The target was an arsenate reductase from Actinomycetota, a glutaredoxin-dependent enzyme that reduces arsenate to arsenite. The binder was a nanobody of 115 residues, numbered here sequentially along its chain and not by an antibody scheme. All structures and binding effects described were computed, and none was measured.

Target sequence: MDPVTVFHNPRCSKSRGALELLRARGIEPVVVEYLKDPLDRAGLERILGATGVAPAALVRNDGRFRELGLDRADCATREQVVGVLLAHPELMERPVVFVGERAVIARPPEKVAELLD

Starting nanobody: QVQLVESGGGLVQAGGSLRLSCAASGFTSSIYFMYWYRQAPGKEREWVAAILVGFGLIEYADSVKGRFTISRDNAKNTVYLQMNSLKPEDTAVYYCYVQGSRSYWGQGTQVTVSA

Folding the sequences together gives this model.
């Protein structure tokens, strides 16, 4: 039984959905509320490496992004994205789910199943 | 051959303290996560403390926050669990679990907390 870690935002339905799916399978993950326990540079870089997503995909394009006056053109490289997310952790896409070195952004929540096989 | 060996368990009165050790040997790759789990009789294993090495984070289960402290000594490849203010509910077999490219369980050490 490999442990699972979820980088979780309790206000996000997809993040809650991923926890529900894991718990329904009898898995109690380590839950990191990354807005309370902020990631440092190394943690953000590990998420990018483990998920393999294009850096821009880790930054949410939502109302908060617009309120901050940010520009998607400045969220293109790994260095830019890490910088944005260090300053504005609420903009990180969630949930991020790890099993060992493997990770997904669980949107939709059912993607967690890809890590469990 | 990778080995994880727990020690430090025993019988202790409620309110007492114990320090568990997990000595790791034989690893050839990076370690990403280090955990303490416990399993009480008739219950499933549950994690109680974790070091998320790649993230620089330490997490605790709610039931042990403020009472348990996980730490490690990288030079000795050893993980510790300092358990203070022990309660009868903490009675369990405690397991070390290390996750890297492969995952390994220790053999377990018994902790018994008497009222």
């Amino acid at each position: 039984m490999d442990p699972v870690t979820v980088f979780h935002n309790p206000r996000c339905s997809k993040s809650r959905g991923a926890l529900e799916l894991l718990r329904a399978r009898g898995i109690e993950p380590v839950v990191v509320e990354y807005l309370k326990d902020p990631l440092d540079r190394a943690g953000l870089e590990r998420i990018l490496g483990a998920t393999g997503v294009a850096p821009a995909a880790l930054v949410r394009n939502d109302g908060r992004f617009r309120e901050l006056g940010l520009d998607r053109a400045d969220c293109a490289t790994r260095e830019q994205v890490v910088g944005v997310l260090l300053a504005h952790p609420e903009l990180m896409e969630r949930p991020v789910v790890f099993v060992g070195e493997r990770a997904v952004i669980a949107r939709p929540p059912e993607k967690v199943a890809e890590l469990l096989d | 051959q990778v080995q994880l060996v727990e020690s430090g368990g025993g019988l202790v009165q409620a309110g007492g303290s114990l320090r568990l050790s997990c000595a790791a040997s034989g690893f050839t790759s990076s370690i990403y996560f280090m955990y303490w789990y416990r399993q009480a009789p008739g219950k499933e294993r549950e994690w109680v403390a974790a070091i998320l090495v790649g993230f620089g984070l330490i997490e605790y289960a709610d039931s042990v926050k403020g009472r348990f402290t996980i730490s490690r000594d990288n030079a000795k490849n050893t993980v510790y669990l300092q358990m203070n203010s022990l309660k009868p509910e903490d009675t369990a077999v405690y397991y070390c679990y290390v996750q890297g490219s492969r995952s390994y369980w220790g053999q377990g050490t018994q902790v018994t907390v008497s009222a």

The site on the target comprised strand residues Thr5, Phe7, Val30 to Val32 and Phe98, and helix residues Ala42, Gly43, Arg46 and Ile47. Loops contributed Met1 to Pro3, Glu28, Pro29, Asp37 to Asp40, Gly100 and Glu101. Each mutant was made from, and compared with, the best design so far, called the template. The first template was the starting nanobody, which could not be placed on the target with confidence.

The first edit examined was F55Y, in CDR2. Predicted binding was diminished by it. The edit added a hydroxyl to an aromatic ring, but neither template nor mutant had a reliable pose, so no contact could account for the difference.

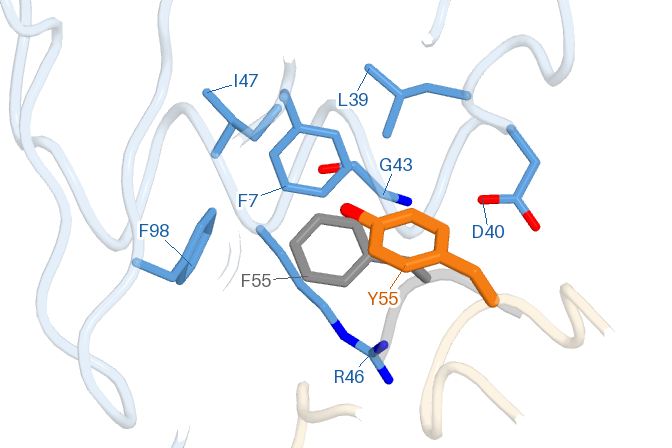
F55Y with target Phe7, Leu39, Arg46 and Ile47, the old side chain in gray, the new one in orange and target residues in blue. Here and below, any dashes link polar atoms that lie close in one sampled model; the discussion ignores those that don't recur across predictions.

Where F33Y was made in CDR1, computed affinity slipped. This ring also became more polar, and the binder's position remained uncertain, leaving the cause unresolved.

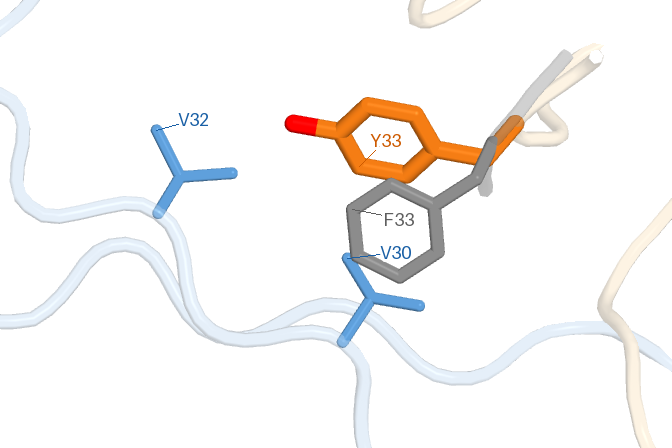
F33Y with target Val30 and Val32.

Q99W, applied to CDR3, yielded a binder predicted to be looser. A flexible amide gave way to a bulky indole, offering more hydrophobic surface but fewer ways to hydrogen-bond. No dependable interface emerged.

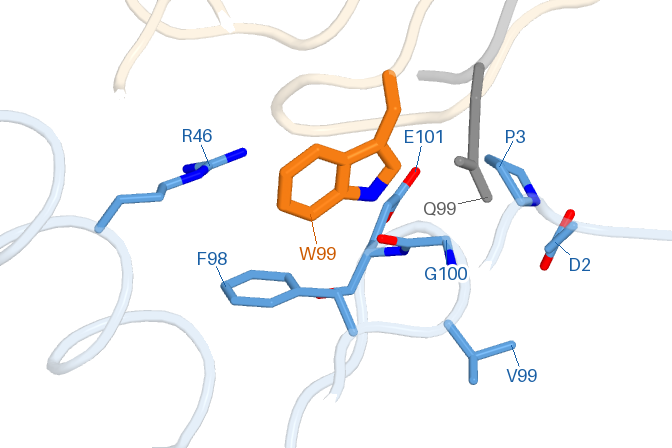
Q99W with target Pro3, Arg46, Phe98, Gly100 and Glu101.

Y35N in CDR1 was examined together with Y97K and S101K in CDR3. Modelled binding was weakened by the set, which removed two aromatic rings and added two positive charges. The pose stayed undefined, and the loss could not be assigned to any one edit.

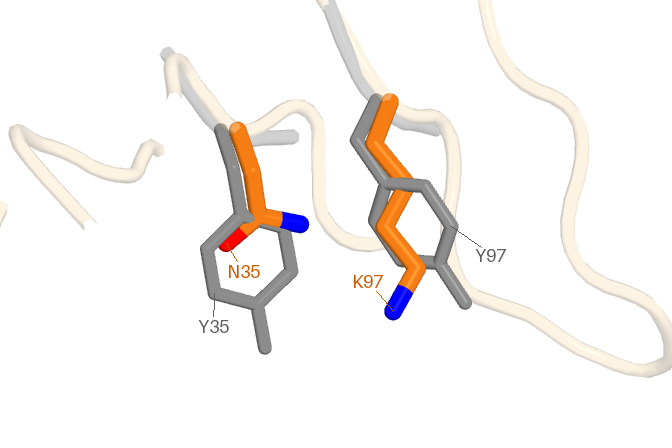
The Y35N and Y97K edits in close-up.

With L52Y in CDR2, expected affinity fell. A branched aliphatic side chain became a larger aromatic one, but there were no trustworthy contacts on either side of the comparison to explain the result.

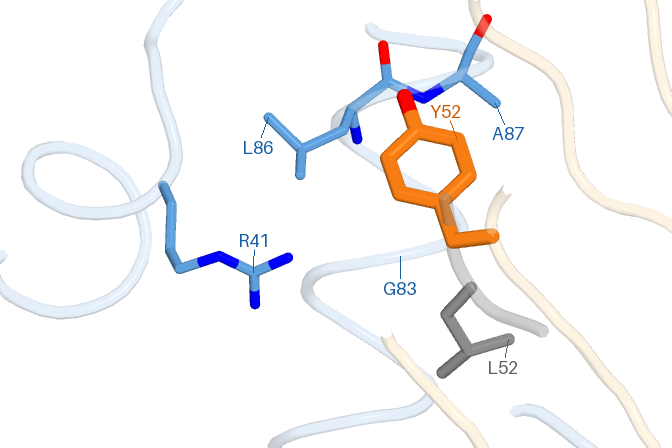
L52Y with target Arg41, Gly83, Leu86 and Ala87.

Y32F and F33R in CDR1, applied with A50Y in CDR2, yielded a looser binder in the prediction. The mutant lost a hydroxyl, traded a ring for a charge and gained bulk at position 50. It still lacked a settled orientation, and the three effects could not be separated.

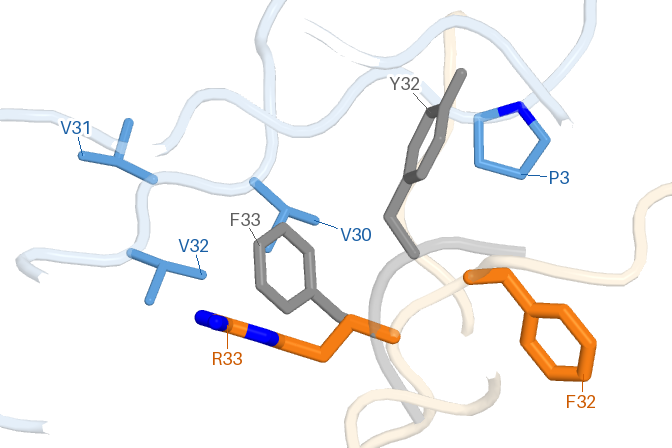
F33R and Y32F with target Pro3, Val30, Val31 and Val32.

Next, G100K was examined in CDR3. Computed binding was reduced by it. Lysine added a long cationic side chain and removed some of glycine's backbone freedom, but without a credible pose neither effect could be singled out. The starting nanobody remained the template.

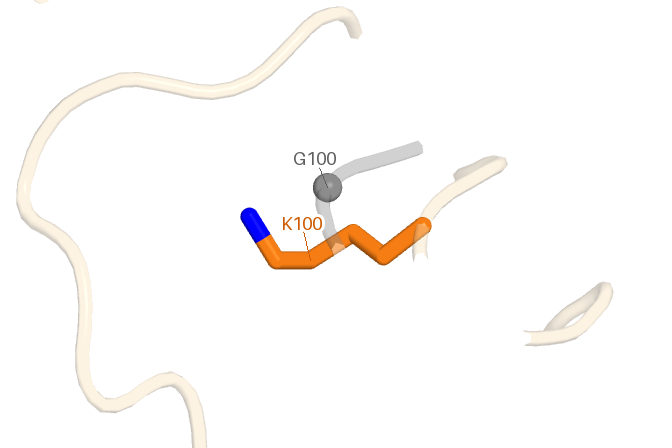
The G100K edit in close-up.

Where Y35F was made in CDR1 along with G100D and S101T in CDR3, predicted affinity climbed. A confident pose appeared, in which binder Phe35 packed against target Pro3 and Val30. Binder Asp100 grazed target Arg46, while Thr101 lightly touched target Arg46 and Glu101. A ring without a hydroxyl plausibly suited the nonpolar proline and valine, and an acid near the arginine may have been favorable, although no salt bridge was seen. No edit could be credited alone, and all three were carried into the new template.

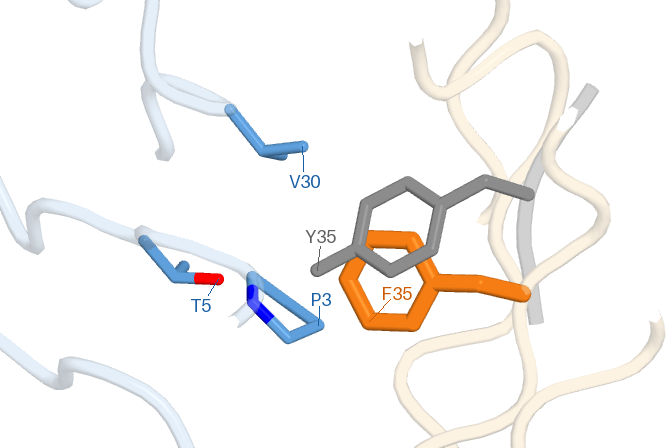
Y35F with target Pro3, Thr5 and Val30.

Y97R, D100E and R102K, applied together to CDR3, yielded a binder predicted to be far looser. In the template, binder Tyr97 had rested on target Pro3, while Asp100 and Arg102 had only brushed target Arg46 and Glu101, respectively. The mutant could no longer be placed reliably. Replacing a ring on proline with a charged group was a plausible cause, though the combination did not establish it.

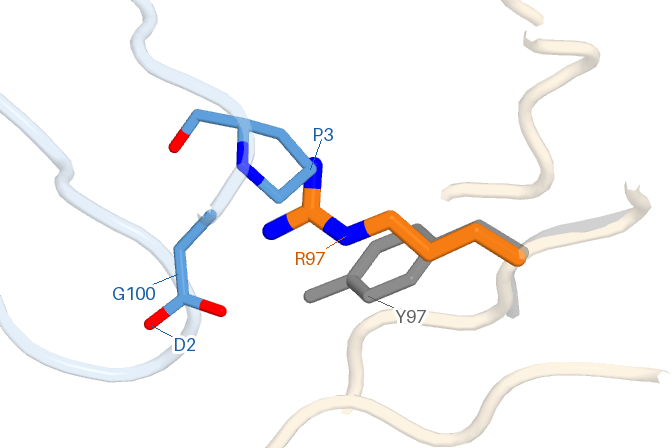
Y97R with target Asp2, Pro3 and Gly100.

F33Y was then examined in this template, alongside L52M and L57Y in CDR2. Modelled binding was greatly diminished, and the pose became uncertain. Binder Phe33 had packed on target Phe98, Leu57 had lain against target Val32 and Asp37, and Leu52 had skimmed target Thr5, Val30 and Val32. Added bulk or polarity may have disturbed the fit over these largely nonpolar strands. F33Y had been unfavorable alone in the starting nanobody, but its share here was unknown.

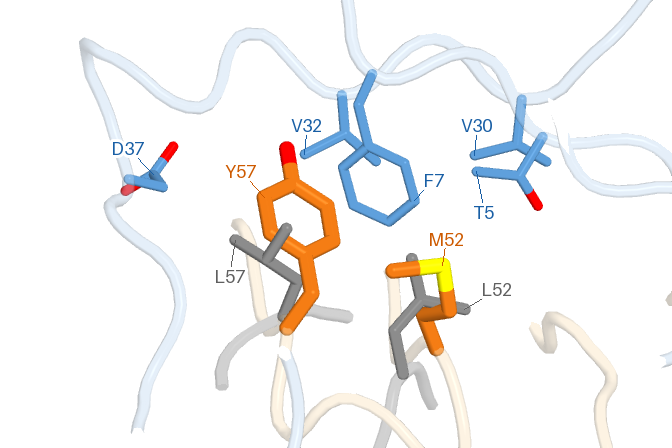
L57Y and L52M with target Thr5, Phe7, Val30, Val32 and Asp37.

Where Y97L was made alone, computed affinity dropped sharply. The packing of binder Tyr97 on target Pro3 gave way to an ill-defined pose. Since leucine is itself hydrophobic, nonpolar character was apparently not enough. Aromatic faces stack well against proline rings, and the loss of such a face would fit both this mutant and the one containing Arg97.

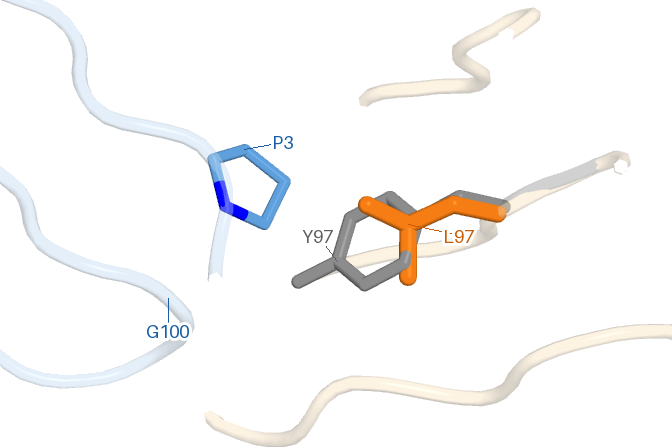
Y97L with target Pro3 and Gly100.

R102K, applied alone, yielded a binder predicted to be about equivalent to the template. Lysine, like arginine before it, made only marginal contact with target Glu101 and kept a positive charge near that acid. The edit was not retained. Its neutrality suggested that the earlier CDR3 triple mutant had suffered mainly from Y97R, D100E or both.

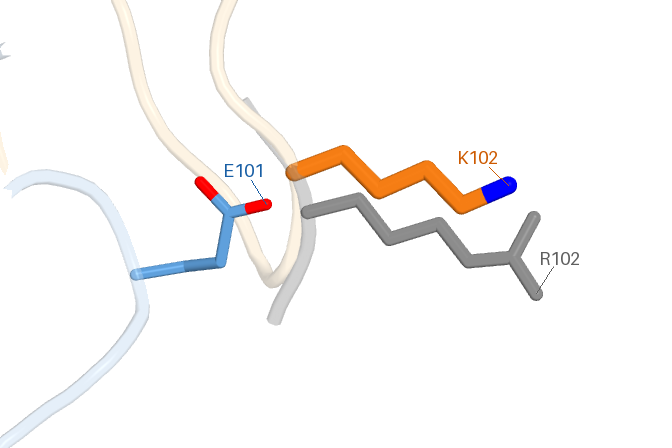
R102K with target Glu101.

The edit F33P was examined next. Expected binding was severely diminished by it. Binder Phe33 had met target Phe98 in an aromatic contact, whereas the mutant had no dependable pose. Proline offers neither the reach nor the flat surface of a phenyl ring, and it may also have distorted CDR1. Together with the tyrosine and arginine mutants, this pointed to a preference for an unsubstituted phenyl ring.

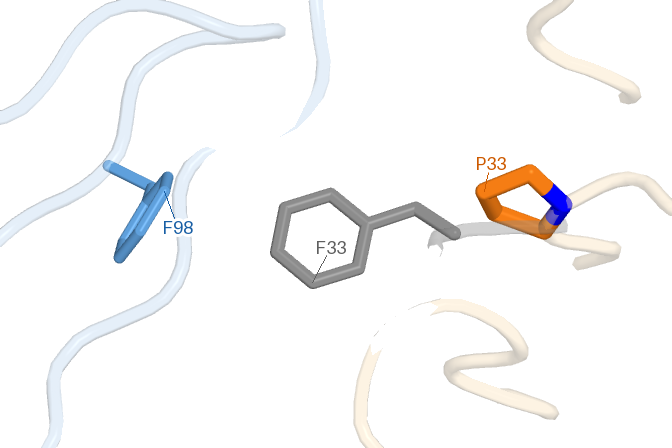
F33P with target Phe98.

Where L57T was made, predicted affinity rose. Threonine preserved the leucine's packing on target Val32 and Asp37 and added a hydrogen bond to Asp37. Nearby, binder Gly54 gained a backbone-to-backbone hydrogen bond with target Asp40. A small side chain bearing both a methyl and a hydroxyl seemed suited to this boundary between a valine and an acid, and may have let CDR2 settle closer. This mutant became the template.

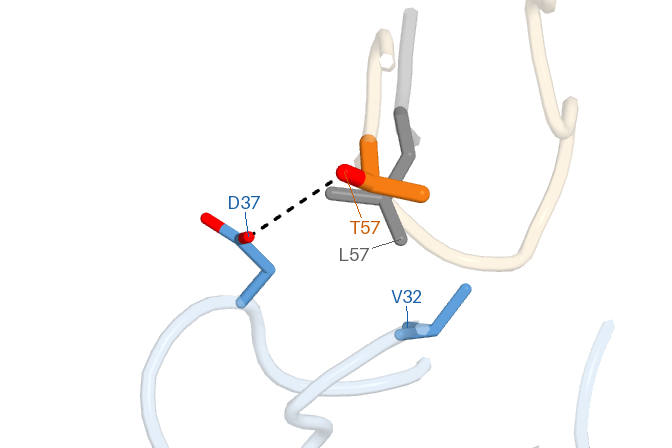
L57T with target Val32 and Asp37.

F55I, applied to that template, yielded a far looser binder in the model. Binder Phe55 had nestled among target Phe7, Leu39, Gly43, Arg46 and Ile47, a mostly hydrophobic pocket beside the helix. With isoleucine, confidence in the pose was lost. The shorter, branched side chain probably could not fill the space occupied by the ring. The earlier F55Y result, although obtained without a defined interface, was also consistent with a specific fit for phenylalanine.

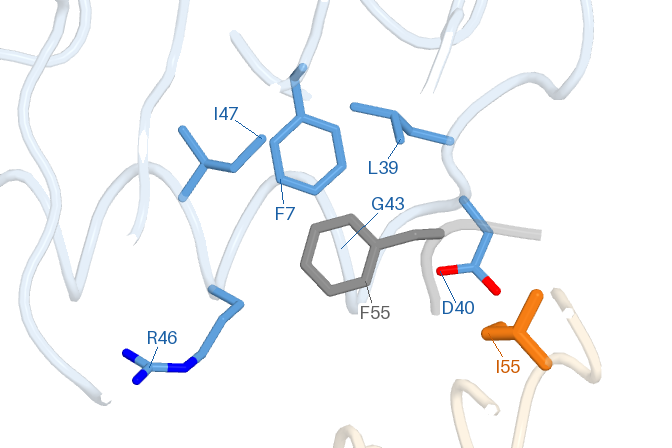
F55I with target Phe7, Leu39, Gly43, Arg46 and Ile47.

Another CDR2 edit, V53P, was then examined. Computed binding was enhanced by it. Binder Val53 had made no consistent contact, and the proline only grazed target Asp40, which hardly explained the gain. Because proline restricts the backbone, it may have held the loop in a shape that presented Phe55 to its pocket. The edit was carried forward.

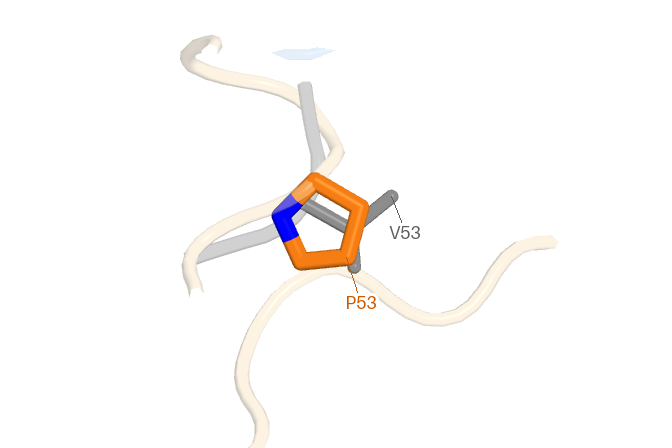
The V53P edit in close-up.

Where G56N was made, modelled affinity climbed. Binder Gly56 had lain in faint contact with target Asp37 and Pro38, whereas asparagine formed a hydrogen bond to the backbone of Pro38. Its amide can donate to the proline's carbonyl, and asparagine tolerates many of the turn conformations otherwise typical of glycine. It therefore plausibly added a polar contact without straining the loop, and the edit joined the template.

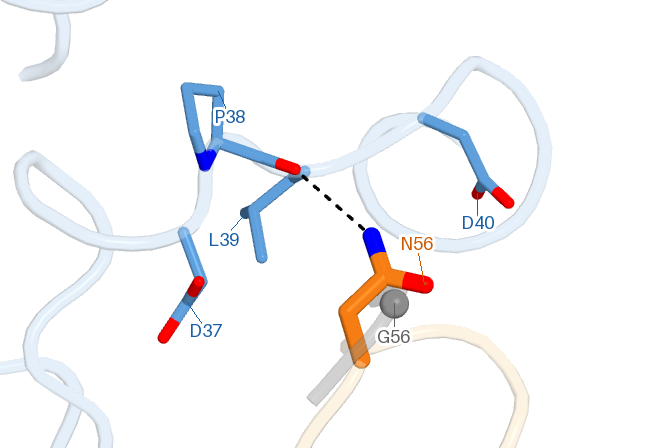
G56N with target Asp37, Pro38, Leu39 and Asp40.

R102Y, applied to CDR3, yielded a binder expected to be looser, and the template was kept. Both side chains made only glancing contact with target Glu101, so the contacts did not explain the decline. As lysine had been tolerated here, the loss of a positive charge near the glutamate was a reasonable inference.

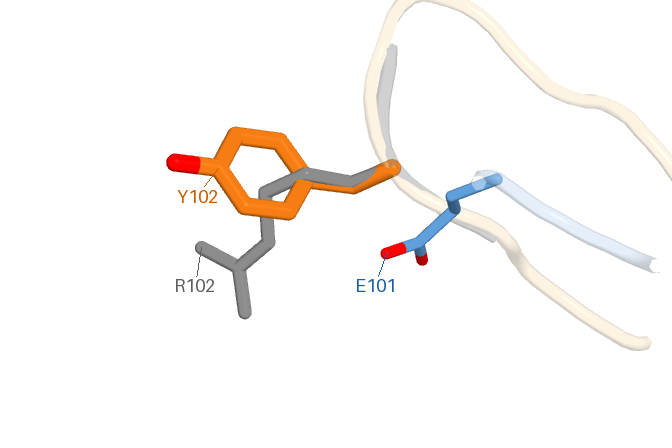
R102Y with target Glu101.

The best design overall carried Y35F, V53P, G56N, L57T, G100D and S101T. It was predicted to bind far better than the starting nanobody, and its interface was modelled with confidence.

Final nanobody: QVQLVESGGGLVQAGGSLRLSCAASGFTSSIYFMFWYRQAPGKEREWVAAILPGFNTIEYADSVKGRFTISRDNAKNTVYLQMNSLKPEDTAVYYCYVQDTRSYWGQGTQVTVSA

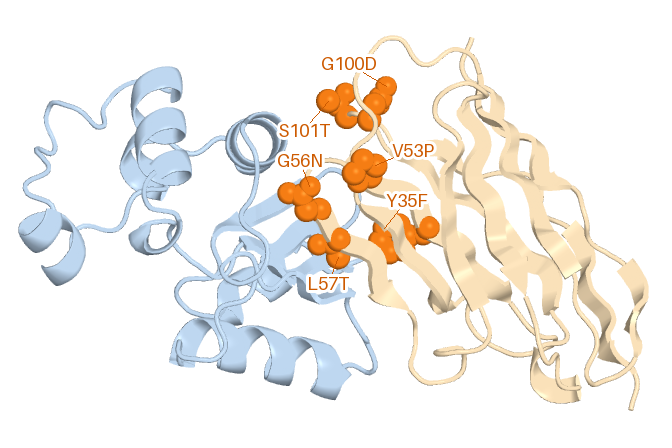
The whole final complex, with the target in pale blue, the binder in pale orange and side chains that differ from the start as orange spheres.

Taken together, the predictions favored a binder that covered the target's nonpolar surface with aromatic rings. Binder Phe55 occupied the pocket around target Phe7, Leu39 and Ile47, Phe33 packed on target Thr5 and Phe98, and Tyr97 lay on target Pro3. Binder Phe35 covered target Pro3 and Val30, although its contribution was never isolated. Further packing came from positions that were not varied alone: binder Tyr32 on target Ala42 and Arg46, framework Tyr37 on target Pro3, and Glu59 on target Val30. Framework Trp47 lay on target Pro29 and Val30 and hydrogen-bonded to the backbone of Glu28.

Around these rings, the predictions favored compact polar residues and a restrained CDR2, with proline at binder position 53, asparagine at 56 bonding to the backbone of target Pro38, and threonine at 57 against target Val32. The threonine's hydrogen bond to target Asp37 was not evident in the final model, so it may not have been essential. In CDR3, binder Gln99 hydrogen-bonded to target Arg46 and the backbone of target Gly100, and packed on Glu101. The backbone of binder Asp100 also bonded to Arg46, binder Thr101 packed against it, and Ser103 bonded to target Glu101 through both backbone and side chain. Either arginine or lysine suited binder position 102.

The predictions most strongly disfavored replacing the rings at binder positions 33, 55 and 97 with the nonaromatic residues tried, even hydrophobic ones. They also argued against tyrosine at 102 and, on weaker evidence from mutants without a reliable pose, against tyrosine at 33, 52 or 55, tryptophan at 99 and lysine at 100.